Biochemist: The target is an LGFP repeat-containing protein from Brevibacterium.

Target sequence: MSGIISYSAGTGAWSIYGPIGRAWKADGWERSAARLPTSNQDCGLIRGGCYQKFEGGSMHWTQSTGAHFTQGRIQRAWRTQGYERGRLGYPTSDEYSSGANKRQNYEGGYILWSSKAGARIFYS

Starting nanobody, numbered sequentially along the chain: QVKLQQSGGGLVQPGGSLRLSCAASESISSDDFMGWYRQAPGNQRELVATILPGGRIVYADSVKGRFTISRDNAKNTVYLQMNNLEPGDTAVYYCNLEVLISDDDTERYWGQGTQVTVSS

A model of the two together, with the target as the first chain:
């Protein structure tokens, strides 16, 4: 079985497969922060990248970075930098706590977020 | 659903110029991404140029100074002016539009692709 179809009346029917599908399942399927998929994978991204949309955010994968979920304020900040097209490139980590901040690492730097300071972008 | 219609392209000698166009079937806002990508046989798709939300432009290093991206909002069209073309610019060129659906969601649309061939 190369993949499965996710269905709900609210989100529709979407395929789950490959490294993104494995990461989603490892995170806990629909119980993860991603919840249910809302698109199929698009593997036409630069440098051989793929992404898939979910109710909670998006998952991006390349062979070098692995699959990583982006969401919320950090994802919005990544968008202002051009998503994978910009200087930051693809995410290289999941979001994690770093002191009072949430942090997510990227090929070209990282993003910090806190409710007090908002999103801040740092380039390597 | 947005449709992207590409035009332009073709065969050109080294040093020549071409202009690509990509017309969107719906209005394009300043919150959307518009850009050009290319893919040569055996290679991964690469960014050529994109206009980010807010109007900042990003070019691939390999095309800086030779290619210019622009857009005409009244016509919902993005252009790629390609000057001083080299054999290494030979590829299928795709336009891309990424539309903001909500604060946390976007939708990407791809044009049909246009062959550009720079013959030695």
């Amino acid at each position: 079985m190369s993949g499965i179809i996710s269905y709900s009346a609210g989100t529709g029917a979407w395929s789950i497969y490959g490294p993104i599908g494995r990461a989603w399942k490892a995170d806990g399927w629909e119980r993860s922060a991603a919840r249910l998929p809302t698109s199929n994978q698009d593997c036409g991204l630069i440098r051989g990248g793929c992404y898939q949309k979910f109710e909670g955010g998006s998952m991006h994968w390349t062979q070098s970075t692995g699959a990583h979920f982006t969401q919320g304020r950090i994802q919005r900040a990544w968008r202002t930098q051009g998503y994978e097209r910009g200087r930051l490139g693809y995410p290289t980590s999941d979001e994690y706590s770093s002191g009072a901040n949430k942090r997510q690492n990227y090929e070209g730097g990282y993003i910090l977020w806190s409710s007090k300071a908002g999103a801040r972008i740092f380039y390597s | 659903q947005v449709k992207l219609q590409q035009s332009g392209g073709g065969l050109v000698q080294p040093g020549g110029s071409l202009r690509l166009s990509c017309a969107a079937s719906e209005s394009i806002s300043s919150d959307d991404f518009m850009g050009w990508y290319r893919q040569a046989p055996g290679n991964q798709r690469e960014l050529v140029a994109t206009i980010l939300p807010g109007g900042r432009i990003v070019y691939a290093d390999s095309v800086k100074g030779r290619f210019t991206i622009s857009r005409d909002n009244a016509k919902n069209t993005v252009y790629l002016q390609m000057n001083n073309l080299e054999p290494g610019d030979t590829a299928v060129y795709y336009c891309n539009l990424e539309v903001l659906i909500s604060d946390d969601d976007t939708e990407r649309y791809w044009g049909q692709g246009t062959q550009v061939t720079v013959s030695s």

Structural biologist: Every structure and binding effect we discuss is predicted by computation rather than measured.

Biochemist: The first edit is E98N in the binder's CDR3, where E98 lies against target Y83 and forms a salt bridge with R85. What happens?

Structural biologist: It is predicted to destabilize the complex severely, and no reliable binding arrangement emerges. Asparagine is shorter and neutral, so losing the charge pairing with R85 is a likely cause.

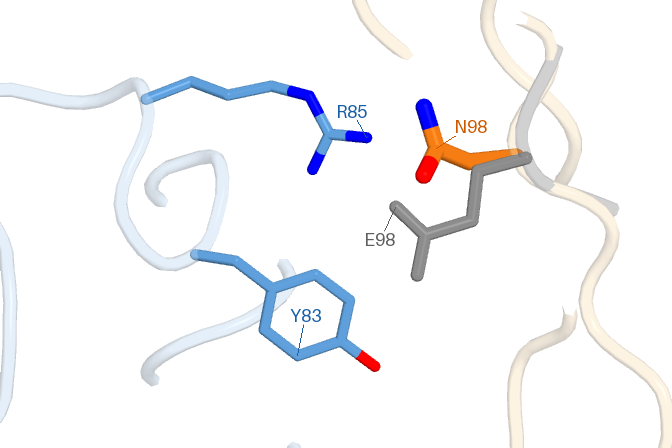
E98N, overlaid on the starting pose near target Y83 and R85, with the old side chain gray, the new one orange and target residues blue. Dashes in these pictures mark polar contacts in a single prediction; the text counts only contacts that most of the models share.

Biochemist: Binder D104, also in CDR3, makes a salt bridge with R76 on a target helix. What about D104S?

Structural biologist: The variant is far less likely to bind, by the model, and its placement is uncertain. A serine hydroxyl probably cannot replace a carboxylate's attraction to arginine.

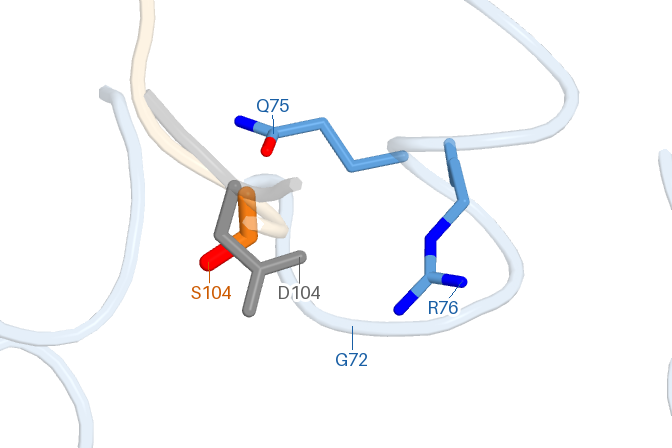
D104S beside target G72, Q75 and R76.

Biochemist: Binder D105 pairs with K53 on a target strand. How does D105E fare?

Structural biologist: The modelled interface deteriorates sharply, leaving no trustworthy geometry. The charge is unchanged, so the extra methylene may put the carboxylate out of position.

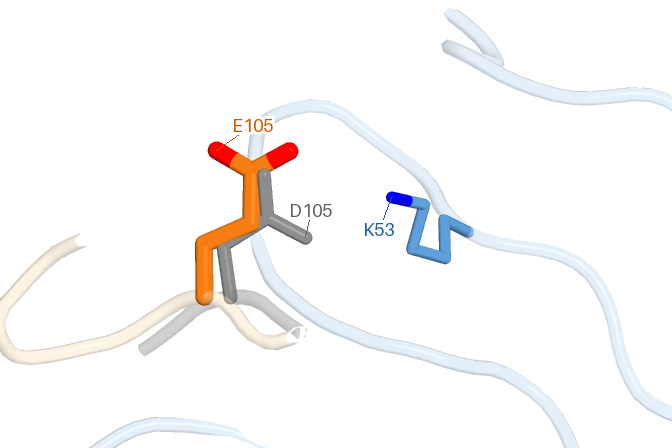
D105E beside target K53.

Biochemist: In CDR1, F33 rests against target R79, G82, Y83 and R85. And F33Y?

Structural biologist: That is predicted to destabilize the complex greatly, with no dependable pose. The ring may be too enclosed to accommodate a hydroxyl.

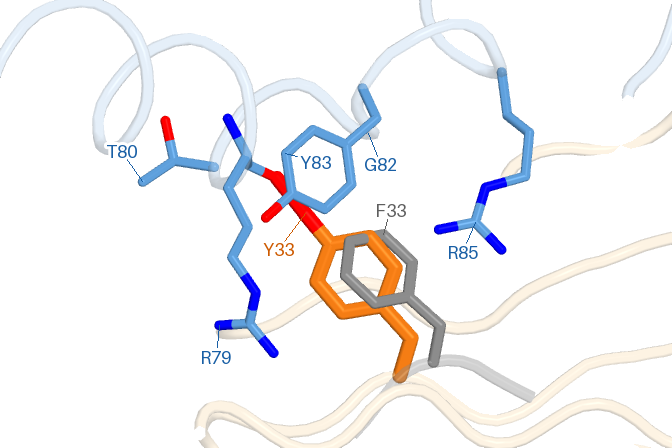
F33Y among target R79, T80, G82, Y83 and R85.

Biochemist: Next is D31K+R108L. Binder D31, in CDR1, has a backbone hydrogen bond to target R79. Binder R108, in CDR3, lies along target L45 and Y51 and pairs with E84, close to the like-charged R85.

Structural biologist: Binding becomes much less likely, by the model, and the nanobody finds no convincing position. Lysine could repel R79 and leucine gives up the salt bridge, but this variant cannot separate the effects.

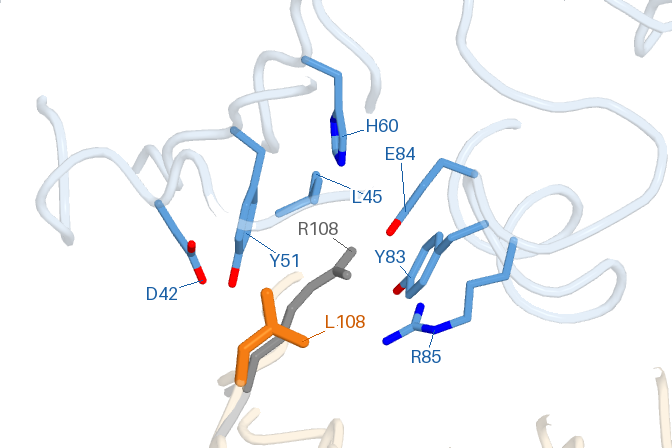
R108L, overlaid on the starting pose near target D42, L45, Y51, H60, Y83, E84 and R85.

Biochemist: In CDR2, L52 touches target G82. What does L52I do?

Structural biologist: Predicted stability is essentially unchanged, so the starting design remains the incumbent. Isoleucine touches target Q81 and G82, while binder Y37 loses its hydrogen bond to target R85 and binder Q44 leaves target R47 and G48. These changes may offset each other.

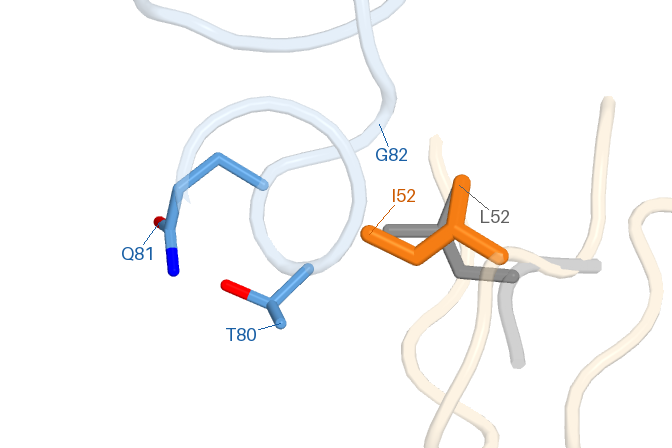
L52I beside target T80, Q81 and G82.

Biochemist: What about D31N, at the binder residue whose backbone bonds to target R79?

Structural biologist: The modelled interface improves, and this becomes the incumbent. N31 has no persistent target contact, while binder D103 gains a backbone hydrogen bond to R79. The loops may settle differently, though the contacts do not clearly explain the gain.

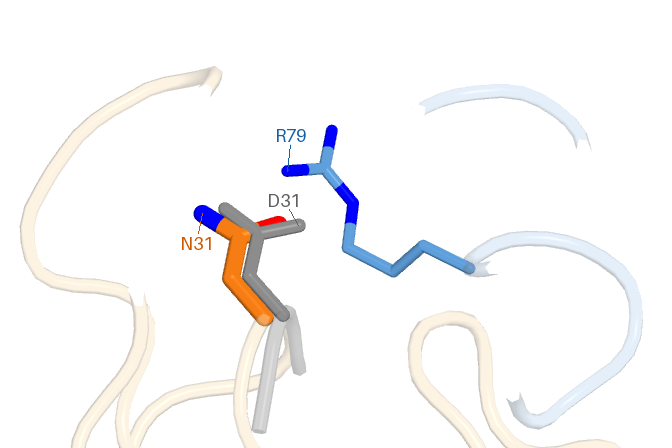
D31N beside target R79.

Biochemist: Then R108N, replacing the binder arginine that meets target L45, Y51 and E84?

Structural biologist: It is predicted to destabilize the complex badly, and no credible arrangement appears. Asparagine, like leucine, lacks arginine's reach and charge, which probably matter more than any repulsion from target R85.

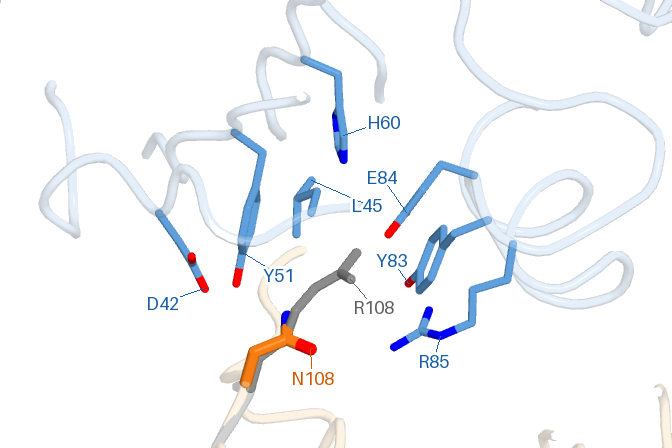
R108N, overlaid on the incumbent's pose near target D42, L45, Y51, H60, Y83, E84 and R85.

Biochemist: Now D103E+E107D, both in CDR3. D103 has that backbone bond to target R79, and E107 forms a salt bridge with target K53.

Structural biologist: The pair is predicted to stabilize the complex, and both edits enter the incumbent. E103 keeps the backbone bond and adds packing and a salt bridge with target R76, while D107 still pairs with K53. Either longer reach at 103 or a tighter fit at 107 could be responsible.

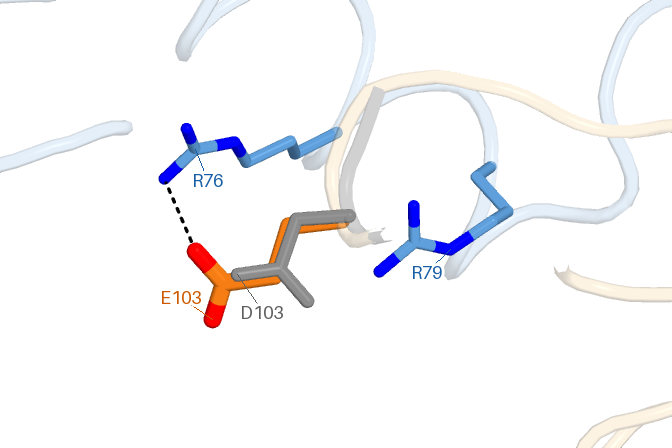
D103E beside target R76 and R79.

Biochemist: How about E98D, at the binder glutamate contacting target Y83 and R85?

Structural biologist: It is less likely to bind, by the model. D98 keeps both contacts and adds a salt bridge and a backbone hydrogen bond with target R79. Binder N31 and T106 also engage R79, while E103 loses its bond there. The contacts do not explain the decline, but both shorter replacements at 98 fare worse, suggesting that length matters.

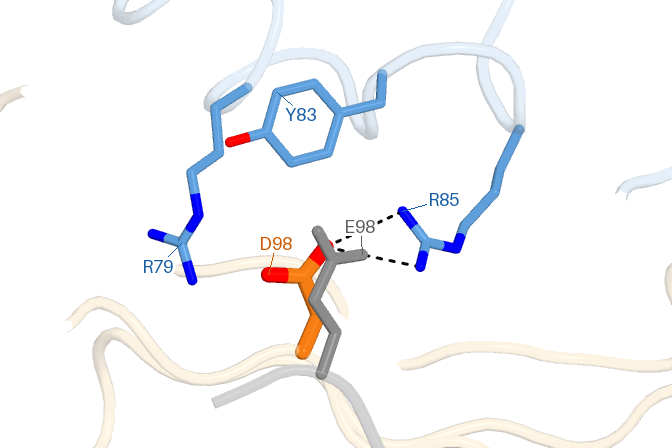
E98D among target R79, Y83 and R85.

Biochemist: In the incumbent, binder L52 only grazes target G82. What comes of L52F?

Structural biologist: The modelled interface improves, making this the incumbent. F52 lies against target G82 and R85, and binder framework L47 now touches R85 too. The backbone bond to target R79 passes from binder E103 to N31. A broad ring probably covers the exposed glycine and neighboring arginine better than leucine or isoleucine can.

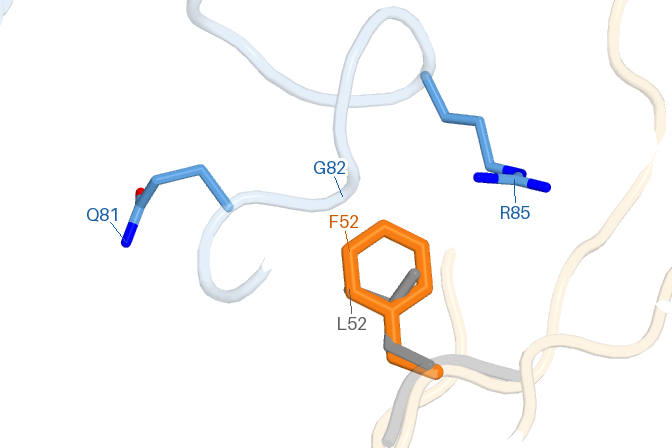
L52F beside target Q81, G82 and R85.

Biochemist: And F52E, changing the binder ring that covers target G82 and R85?

Structural biologist: That is predicted to destabilize the complex. E52 makes no lasting contact, and binder F33 loses its packing with target R79 and G82. The R79 backbone bond returns to binder E103, and binder T106 gains a hydrogen bond to target Y83. Despite the nearby arginine, this spot seems to favor packing over charge.

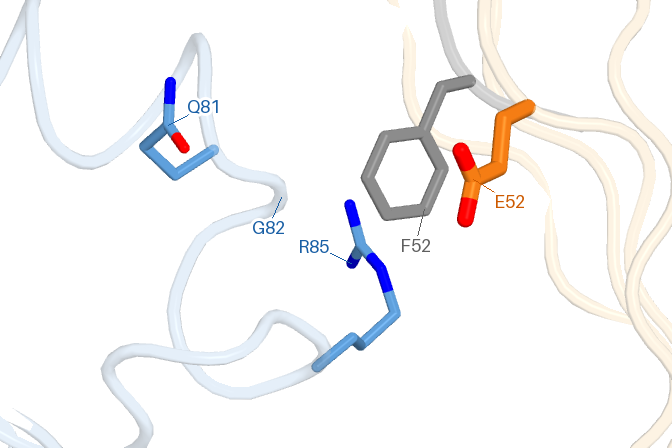
F52E beside target Q81, G82 and R85.

Biochemist: Next is F33L+F52L. Both binder rings touch target G82 and R85, and F33 also meets R79 and Y83.

Structural biologist: The modelled interface deteriorates, so both rings stay. L33 loses Y83, and L52 touches only target Q81. Binder Y37 gains packing with R85, while binder W110 loses it with target G44. Leucine has already fared worse than phenylalanine at 52, so the share due to F33L is unclear.

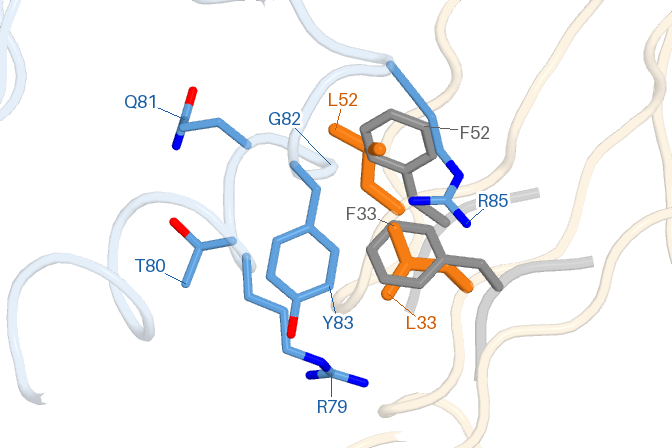
F33L+F52L among target R79, T80, Q81, G82, Y83 and R85.

Biochemist: Binder P53, in CDR2, only brushes target R79. What about P53A?

Structural biologist: Binding is less likely, by the model. Alanine makes similarly little contact, but target R85 loses packing with binder L47 and a hydrogen bond from N96, while gaining packing with Y37. Proline's rigidity may help organize the surrounding binding surface.

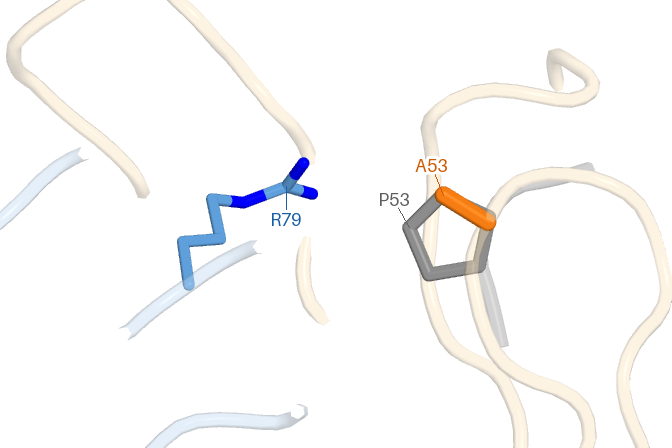
P53A beside target R79.

Biochemist: In CDR3, T106 lies against target Y83, and its backbone bonds to target K53. How does T106E do?

Structural biologist: The modelled interface deteriorates greatly. Yet E106 keeps both contacts and adds a hydrogen bond to Y83, and binder F52 gains contact with target Q81. The contacts do not account for this. Perhaps another carboxylate is costly in such an acidic loop, or threonine's branching supports the loop's shape.

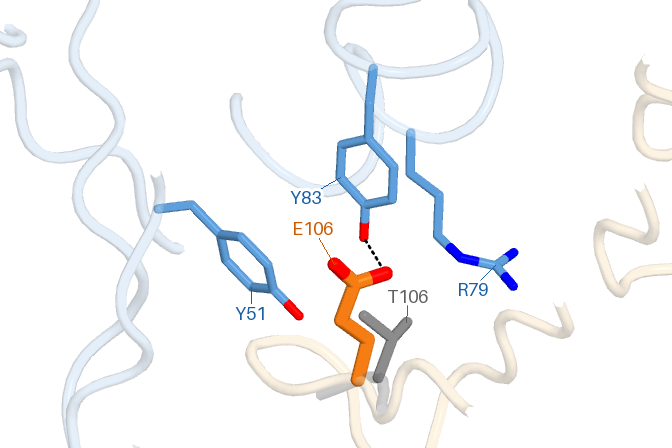
T106E among target Y51, R79 and Y83.

Biochemist: Binder E103 lies against target R76 and forms a salt bridge with it. What does E103D do?

Structural biologist: Predicted stability stays about level, and the incumbent keeps E103. Aspartate still touches R76 but loses the salt bridge, which therefore seems dispensable. That hints that E107D contributes to the earlier pair's gain, although it never appears as a single edit.

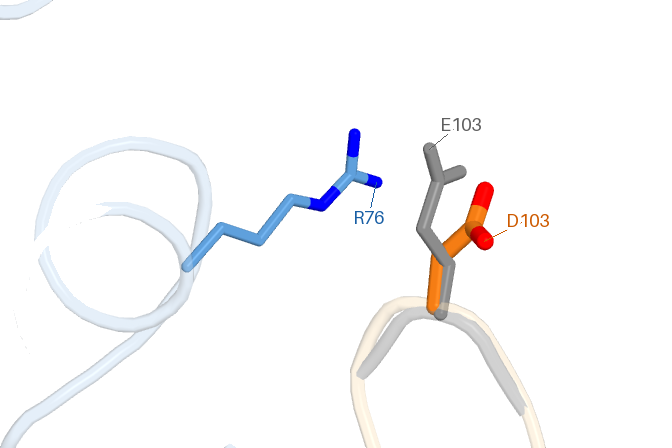
E103D beside target R76.

Biochemist: Which design comes out best overall?

Structural biologist: The one carrying D31N+L52F+D103E+E107D. It is far more likely to bind than the starting nanobody, by the model, and its interface is predicted with confidence.

Its sequence: QVKLQQSGGGLVQPGGSLRLSCAASESISSNDFMGWYRQAPGNQRELVATIFPGGRIVYADSVKGRFTISRDNAKNTVYLQMNNLEPGDTAVYYCNLEVLISEDDTDRYWGQGTQVTVSS

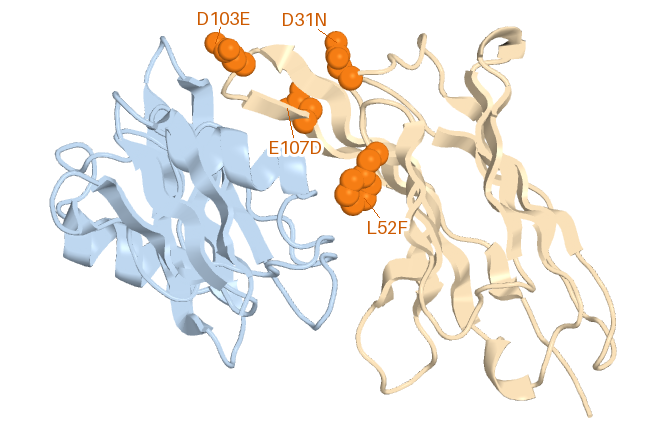
The whole final complex, with the target pale blue, the binder pale orange and side chains that differ from the start as orange spheres.

Biochemist: So what does this target want from a binder?

Structural biologist: The predictions favor acidic side chains of the right length facing its basic residues: binder E98 at target R85, D104 at R76, and D105 with D107 at K53. Either acid serves at binder 103. Binder R108 supplies a long, positive side chain across target L45 and Y51 to E84.

They also favor phenylalanines at binder 33 and 52 over the target's G82 to R85 loop, with neutral asparagine at 31, proline at 53 and threonine at 106. Framework Y37, Q44, R45 and W110 cover the target loop from D42 to G48, though no variant edits them.

The changes to avoid, by the model, are neutralizing binder 98, 104 or 108, shortening 98, lengthening 105, adding a hydroxyl at 33, and putting glutamate at 52 or 106. Extra polar contacts alone do not ensure a better predicted complex.